User: The target is a DUF433 domain-containing protein from Chloroflexota.

Target sequence: MPELKEARALYSTWREQLRSGPVILQEEDEEPWGVILPYRQFRQMQEAPTSHPYITRVPGRRGGRAVIRGTGITVALIARLYKAGDTIDEILESYPHLQPSWIYDAIGYYLDHRDEIEREIQENRLEALSERHHFTVDERGFVHFLASDELD

Starting minibinder: GRYRERADIWVAPSRSSPPTLLETLYIGADEERDMRRVFATVERALAAGYNVTLRIRPATAADQLR

A model of the two together, with the target as the first chain:
């Protein structure tokens, strides 16, 4: 397995260099043609910041929904648990990879953006109905379905 | 508590008619089962020709007495 052994050797060299920052790939006296980044740094560059340090938006996925940075866990999910009365410890039992500060930040984002998150909560839970029926969700989270003869 | 959320379902025969409460359903630990009942109620009302308004909100202490 020479290719695997060579890949492991190159991999561990780059891990050492990445401790000092990104590795710039260029030849002498030429424009850089590439860069090697820590995976976490790469993910952060693709995310849109918010006023909440642990909350970001990922464009083009799920409509740019607010998520906890570096995870697929939405603010809407955390907000639903919070509204149901779950404690931080109970949320951590369900999602042990999270940190308490991230959960508090998600709750803070929800409290600052209630209309956005309430709408997202209803849309997520009603996804099966959206395949068969048209509905709208208002700013307070009320879901409105029109009979088919009123859709035209 | 026993219930996490409350779903209220209103119906109206037309867009200009005032809505009337059709049913209140509670959502507990088995969310998938309880939501299926909510879906069935909404779909039954739509099939009957009504406009439907659905609100799901957190259950209060008063709701736990149900």
């Amino acid at each position: 397995m020479p290719e695997l052994k060579e890949a492991r050797a190159l991999y561990s060299t780059w891990r050492e260099q990445l401790r000092s920052g990104p590795v710039i790939l260029q030849e002498e006296d030429e424009e850089p043609w590439g860069v090697i980044l820590p995976y976490r740094q790469f993910r952060q560059m693709q995310e849109a910041p918010t006023s909440h340090p642990y909350i970001t938006r990922v464009p083009g996925r799920r409509g740019g929904r607010a998520v906890i940075r570096g995870t697929g866990i939405t603010v809407a999910l955390i907000a639903r648990l919070y509204k149901a009365g779950d404690t931080i410890d109970e949320i951590l039992e369900s999602y042990p990879h999270l940190q308490p500060s991230w959960i508090y930040d998600a709750i803070g984002y929800y409290l600052d953006h209630r209309d956005e998150i309430e709408r997202e909560i209803q849309e997520n839970r009603l996804e099966a109905l959206s395949e068969r029926h048209h509905f709208t969700v208002d700013e307070r989270g009320f879901v409105h379905f029109l009979a088919s003869d009123e859709l035209d | 508590g026993r219930y996490r959320e409350r779903a209220d379902i209103w119906v109206a025969p037309s867009r200009s008619s005032p809505p009337t409460l059709l049913e209140t359903l509670y959502i507990g630990a088995d969310e998938e089962r309880d939501m299926r009942r909510v879906f069935a109620t909404v779909e039954r009302a739509l099939a009957a020709g009504y406009n439907v308004t659905l609100r799901i909100r957190p259950a209060t202490a008063a709701d736990q007495l149900r």

Advisor: All structures and binding outcomes here are computed predictions, not laboratory measurements.

User: Binder Phe39 rests against target Arg125 and Leu129, and binder Arg55 against target Phe142. What would you expect from Phe39Tyr/Arg55Tyr?

Advisor: Expect roughly unchanged binding, so the starting design remains the parent. Tyr39 hydrogen-bonds to the target's Arg125 backbone and keeps Leu129, while Tyr55 covers target Gly141 and Phe142. Binder Trp10 loses Phe142, perhaps offsetting the gains.

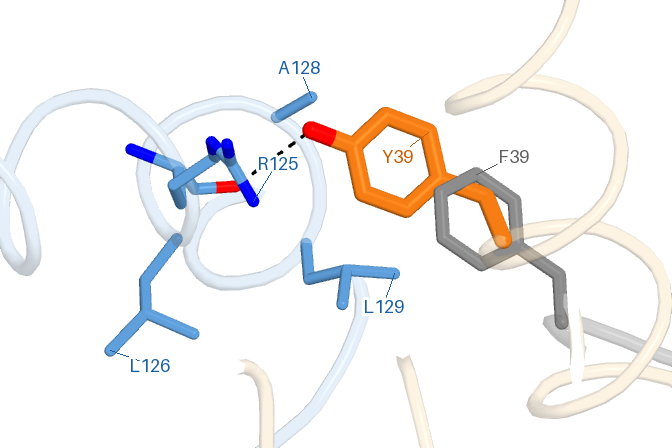
Phe39Tyr, old side chain gray and new orange, with target Arg125, Leu126, Ala128 and Leu129 in blue. Each close-up shows one of several predicted models, with close polar atoms joined by dashes; the text goes by what most predictions agree on, which may be fewer bonds.

User: Binder Glu43 salt-bridges target Arg132 and contacts Leu129 and His133; binder Pro58 grazes target Lys83. True or false: Glu43Met/Pro58Val binds less tightly than the parent.

Advisor: True, as predicted, so it is dropped. No reliable pose emerges, though methionine cannot keep the salt bridge, which may contribute.

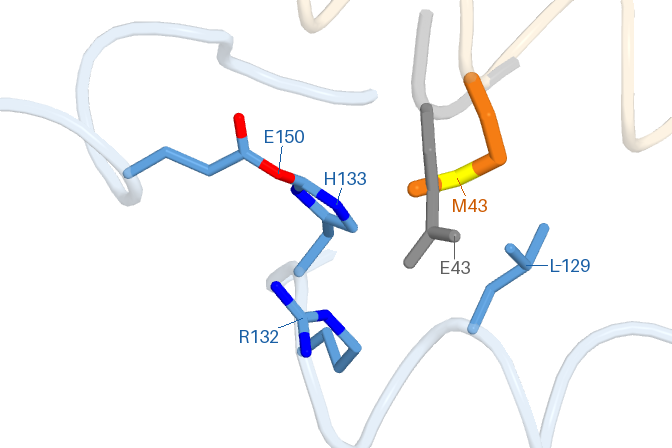
Glu43Met beside target Leu129, Arg132 and His133.

User: Binder Ile27 brushes target Arg125, and binder Arg55 lies on target Phe142. Does Ile27Leu/Arg55Lys favor binding or disfavor it?

Advisor: Neither, the prediction suggests, and the parent stays. Both contacts survive these conservative mutations, and Lys55 adds a hydrogen bond to the target's Arg140 backbone without evident benefit.

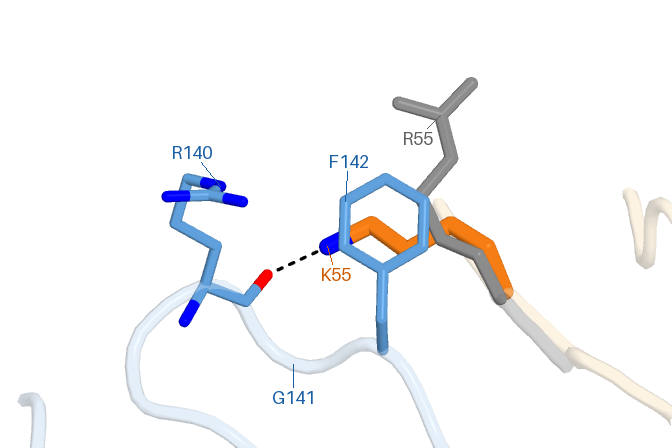
Arg55Lys beside target Arg140, Gly141 and Phe142.

User: Binder Gly1 has no steady partner, and Glu31 salt-bridges target Arg80 and Arg125. After Gly1Arg/Glu31Tyr, does binding go down?

Advisor: No, predicted binding rises greatly, and this mutant becomes the parent. Arg1 salt-bridges target Asp86 and Glu90, touches Gly85 and hydrogen-bonds to the Ala84 backbone. Tyr31 lies against target Arg80 and hydrogen-bonds to Arg125, while binder Arg4 gains contact with target Ala84. A positive charge plausibly suits that acidic patch, but either mutation could drive the gain.

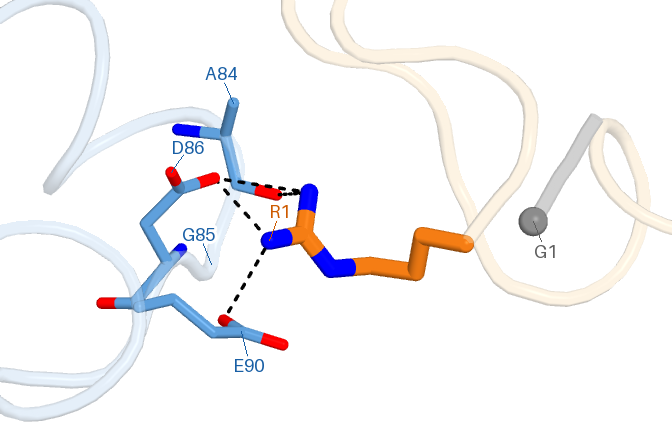
Gly1Arg beside target Ala84, Gly85, Asp86 and Glu90.

User: Binder Val42 and Arg55 touch target Phe145 and Phe142, respectively. What should I expect from Val42Thr/Arg55Asn?

Advisor: Expect much weaker binding; the parent stands. Both contacts persist and binder Arg15 gains a backbone hydrogen bond to target Glu150, but binder Tyr31 loses its bond to target Arg125. Threonine's hydroxyl may suit the nonpolar Phe145 site poorly.

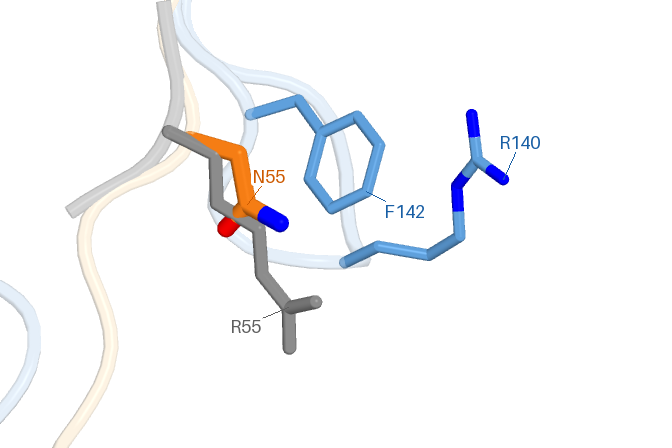
Arg55Asn beside target Arg140 and Phe142.

User: Binder Val42 and Val52 both touch target Phe145, Val52 also pairing with its backbone. True or false: Val42Leu/Val52Ile loosens binding.

Advisor: True, predicted binding is weaker, so the valines stay. The Phe145 contacts remain, but binder Phe39 loses target Leu126. The larger side chains may crowd this patch.

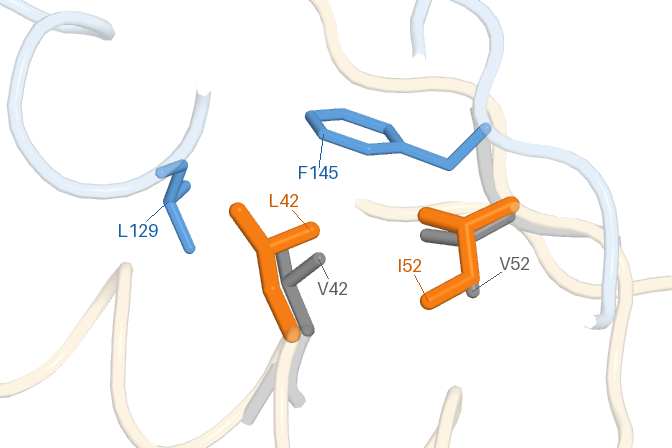
Val42Leu/Val52Ile beside target Leu129 and Phe145.

User: Binder Arg1 pairs with target Asp86 and Glu90; binder Phe39 touches target Leu126 and Leu129. Does Arg1Ala/Phe39Met help or hurt?

Advisor: It hurts predicted binding greatly and is discarded. Ala1 reaches those acids only through its backbone, Met39 keeps just Leu129, and binder Tyr31 loses its hydrogen bond. Lost charge pairing and thinner packing could both matter.

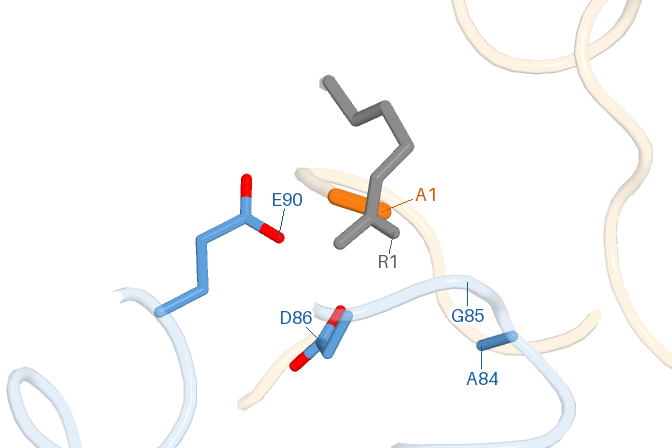
Arg1Ala beside target Ala84, Gly85, Asp86 and Glu90.

User: Val42Trp/Val52Asn also replaces the binder valines against target Phe145. Does binding fall?

Advisor: Yes, predicted binding falls steeply, leaving the parent in place. The mutant cannot be placed reliably; bulky tryptophan and polar asparagine may both misfit a snug hydrophobic site.

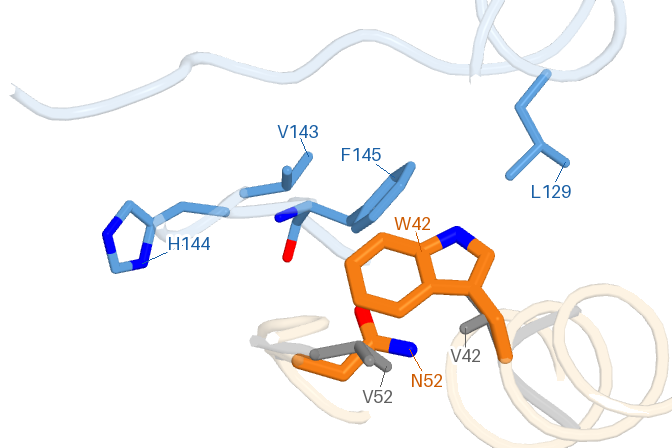
Val42Trp/Val52Asn laid onto the parent's pose, with target Leu129, Val143, His144 and Phe145.

User: Binder Phe39 touches target Leu126 and Leu129; binder Glu43 engages target Leu129, Arg132 and His133. What would Phe39Tyr/Glu43Asp do?

Advisor: Expect stronger binding; this becomes the parent. Tyr39 hydrogen-bonds to the target's Arg125 backbone and nestles against Arg125, Ala128 and Leu129, though binder Tyr31 loses its Arg125 bond. The shorter Asp43 gives up Leu129 but keeps the Arg132 salt bridge and His133 hydrogen bond. Tyr39 brought no gain alongside Tyr55, so the benefit may depend on Asp43 or the changed parent.

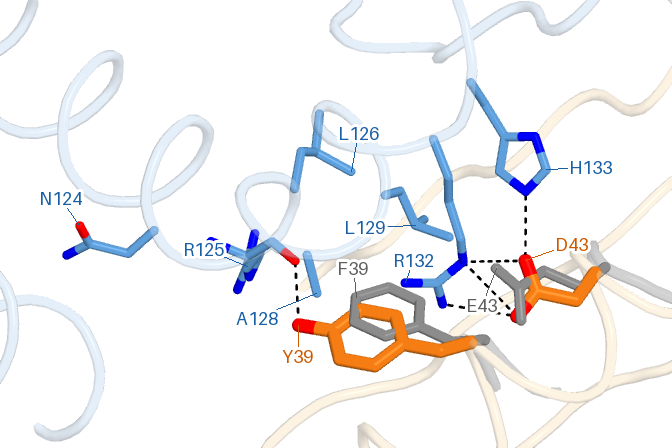
Phe39Tyr/Glu43Asp beside target Arg125, Ala128, Leu129, Arg132 and His133.

User: Binder Arg1 now holds target Ala84, Gly85 and Glu90, and binder Tyr39 bonds to target Arg125. True or false: Arg1Gln/Tyr39Phe binds less tightly.

Advisor: True, far less in the prediction, so neither mutation is kept. Gln1 finds no lasting partner, and Phe39 lacks the bonding hydroxyl. Binder Arg2 picks up target Ala84 and Asp86, and binder Tyr31 regains its bond, apparently without making up the loss.

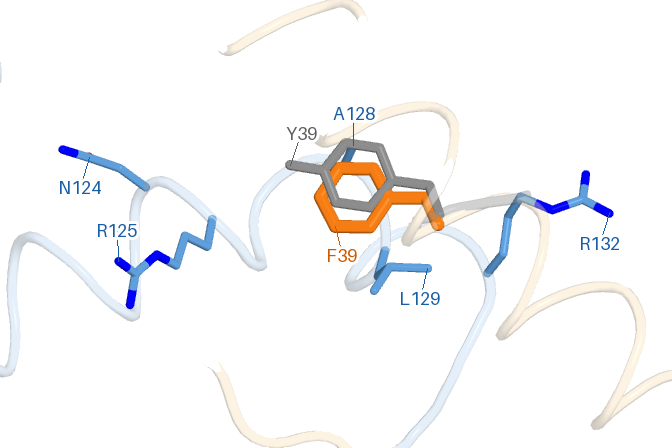
Tyr39Phe beside target Arg125, Ala128 and Leu129.

User: Binder Tyr31 leans on target Arg80, and binder Val42 on target Leu129 and Phe145. Is Tyr31Lys/Val42Phe favorable or unfavorable?

Advisor: Strongly unfavorable, as modelled, and the parent stays. Without a trustworthy pose, reasons are tentative: lysine may repel Arg80, and phenylalanine may overfill valine's space.

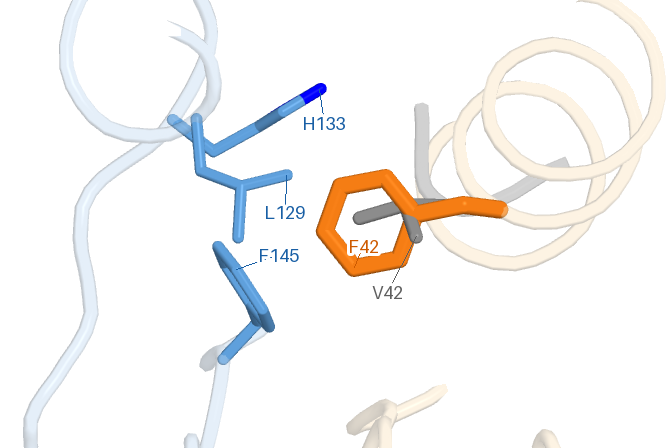
Val42Phe beside target Leu129, His133 and Phe145.

User: Binder Arg15 salt-bridges target Glu150; binder Thr53 touches target Phe142 and hydrogen-bonds to His144. Does binding drop after Arg15Lys/Thr53Ile?

Advisor: No, predicted binding stays about level, and the parent is retained. Lys15 touches target Leu146 and Glu150, bonding to the latter through backbone, while Ile53 rests on Phe142 and His144. Packing may compensate for the lost polar contacts.

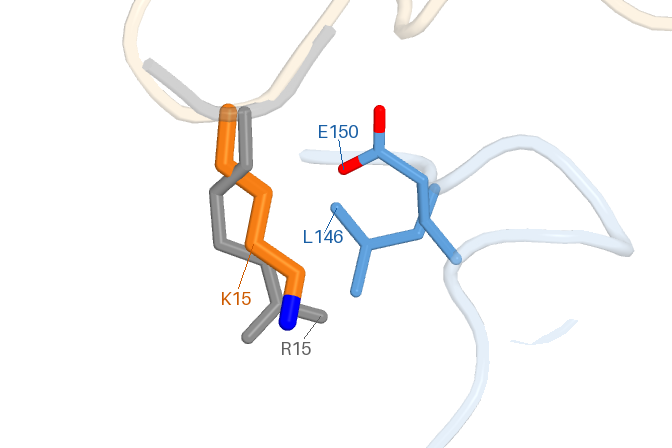
Arg15Lys beside target Leu146 and Glu150.

User: Binder Glu5 salt-bridges target Arg80 and Arg125, as binder Arg15 does target Glu150. What do you expect of Glu5Tyr/Arg15Thr?

Advisor: Expect much weaker binding, so it is set aside. Tyr5 contacts target Arg80, Ala84 and Arg125 and bonds to the Arg80 backbone; Thr15 merely skims target Leu146. These neutral contacts probably cannot replace the salt bridges.

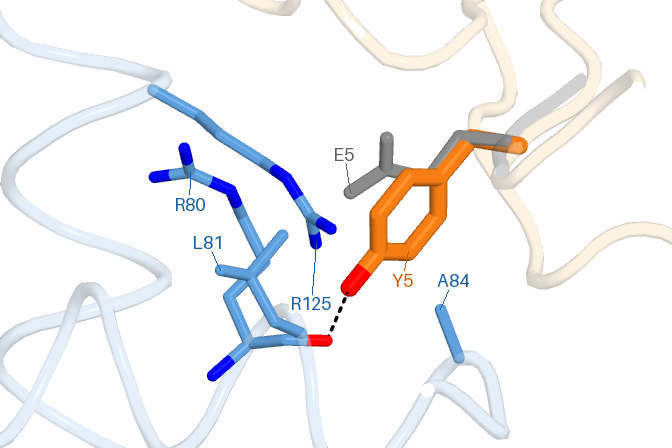
Glu5Tyr beside target Arg80, Leu81, Ala84 and Arg125.

User: Binder Glu5 pairs with target Arg80 and Arg125, and binder Asp43 with target Arg132 and His133. True or false: Glu5Phe/Asp43Ser weakens binding.

Advisor: True, by a wide predicted margin, so both acids stay. There is no dependable pose, but removing negative charges facing arginines is a plausible cause.

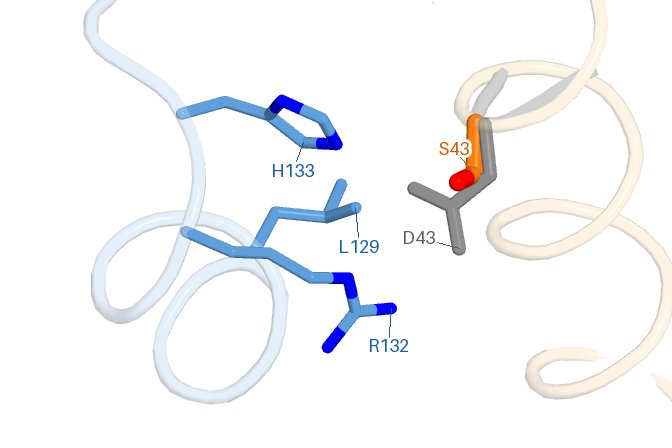
Asp43Ser laid onto the parent's pose, with target Leu129, Arg132 and His133.

User: Binder Leu54 pairs backbones with target Val143 and touches Phe145; binder Ile56 meets target Arg125. Does Leu54Val/Ile56Lys favor binding?

Advisor: It heavily disfavors predicted binding and is dropped. The pose is uncertain, but valine may fall short of Phe145, and lysine may repel Arg125.

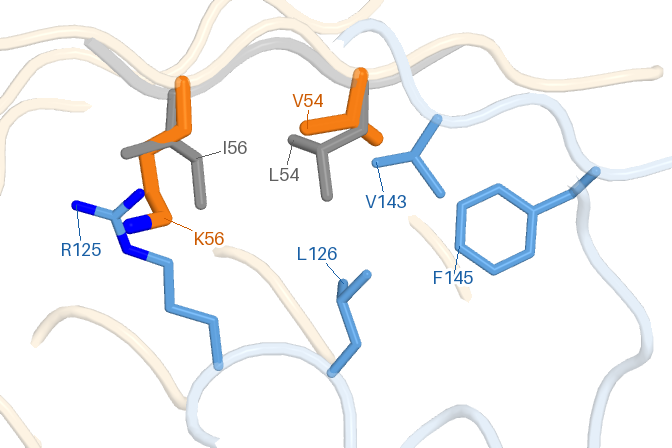
Leu54Val/Ile56Lys laid onto the parent's pose, with target Arg125, Leu126, Val143 and Phe145.

User: Binder Asp43 engages target Arg132 and His133, while binder Ile56 adjoins target Arg125. Does binding decline with Asp43Asn/Ile56Tyr?

Advisor: Yes, predicted binding declines sharply; the parent holds. Asn43 keeps the His133 hydrogen bond but loses the salt bridge, and Tyr56 still meets Arg125. The missing charge may be responsible, as may tyrosine's bulk.

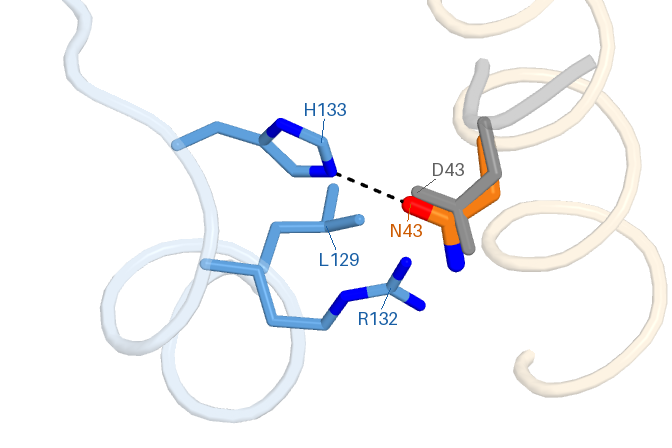
Asp43Asn beside target Leu129, Arg132 and His133.

User: Binder Glu5 bridges target Arg80 and Arg125; binder Thr53 sits on target Phe142 and His144. What would you expect from Glu5Lys/Thr53Phe?

Advisor: Expect far weaker binding, with no change of parent. No convincing pose is available. Lysine would face like charges, and phenylalanine might crowd the target's strand.

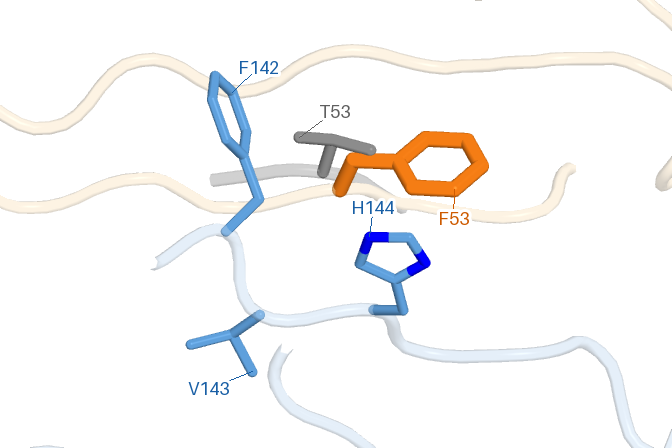
Thr53Phe beside target Phe142, Val143 and His144.

User: Which design is best overall?

Advisor: Gly1Arg/Glu31Tyr/Phe39Tyr/Glu43Asp, which has a confidently modelled interface and is predicted to bind far better than the start.

Its sequence: RRYRERADIWVAPSRSSPPTLLETLYIGADYERDMRRVYATVDRALAAGYNVTLRIRPATAADQLR

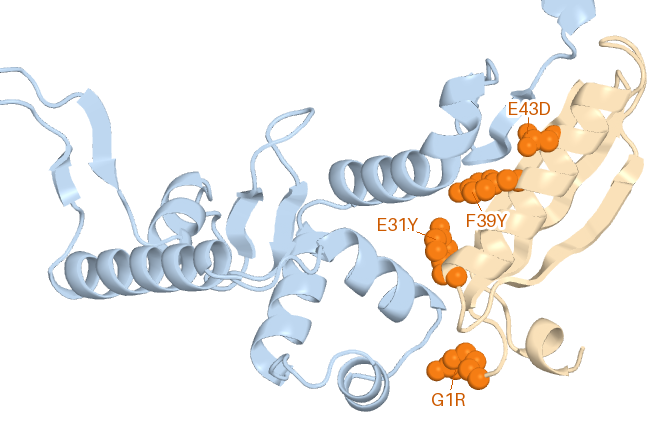
The final complex, target pale blue and binder pale orange, with side chains that differ from the start as orange spheres.

User: What does this target want from a binder?

Advisor: The mutations came in pairs, so individual preferences are inferred. The predictions favor complementary charges: arginine at binder position 1 near target Asp86 and Glu90, glutamate at 5 for target Arg80 and Arg125, and an acid at 43 for target Arg132. The best design also has tyrosines at 31 and 39, against target Arg80 and Arg125 respectively.

Around target Phe145, they favor closely fitting aliphatic residues: binder Val42, Val52 and Leu54, the last two also pairing backbones with the target's strand. Binder positions 15, 27, 53 and 55 tolerate some substitutions without evident gain.

They argue against removing the charges at binder positions 1, 5 and 43, placing lysine at 5, 31 or 56 beside the target's arginines, or making position 42 larger or polar.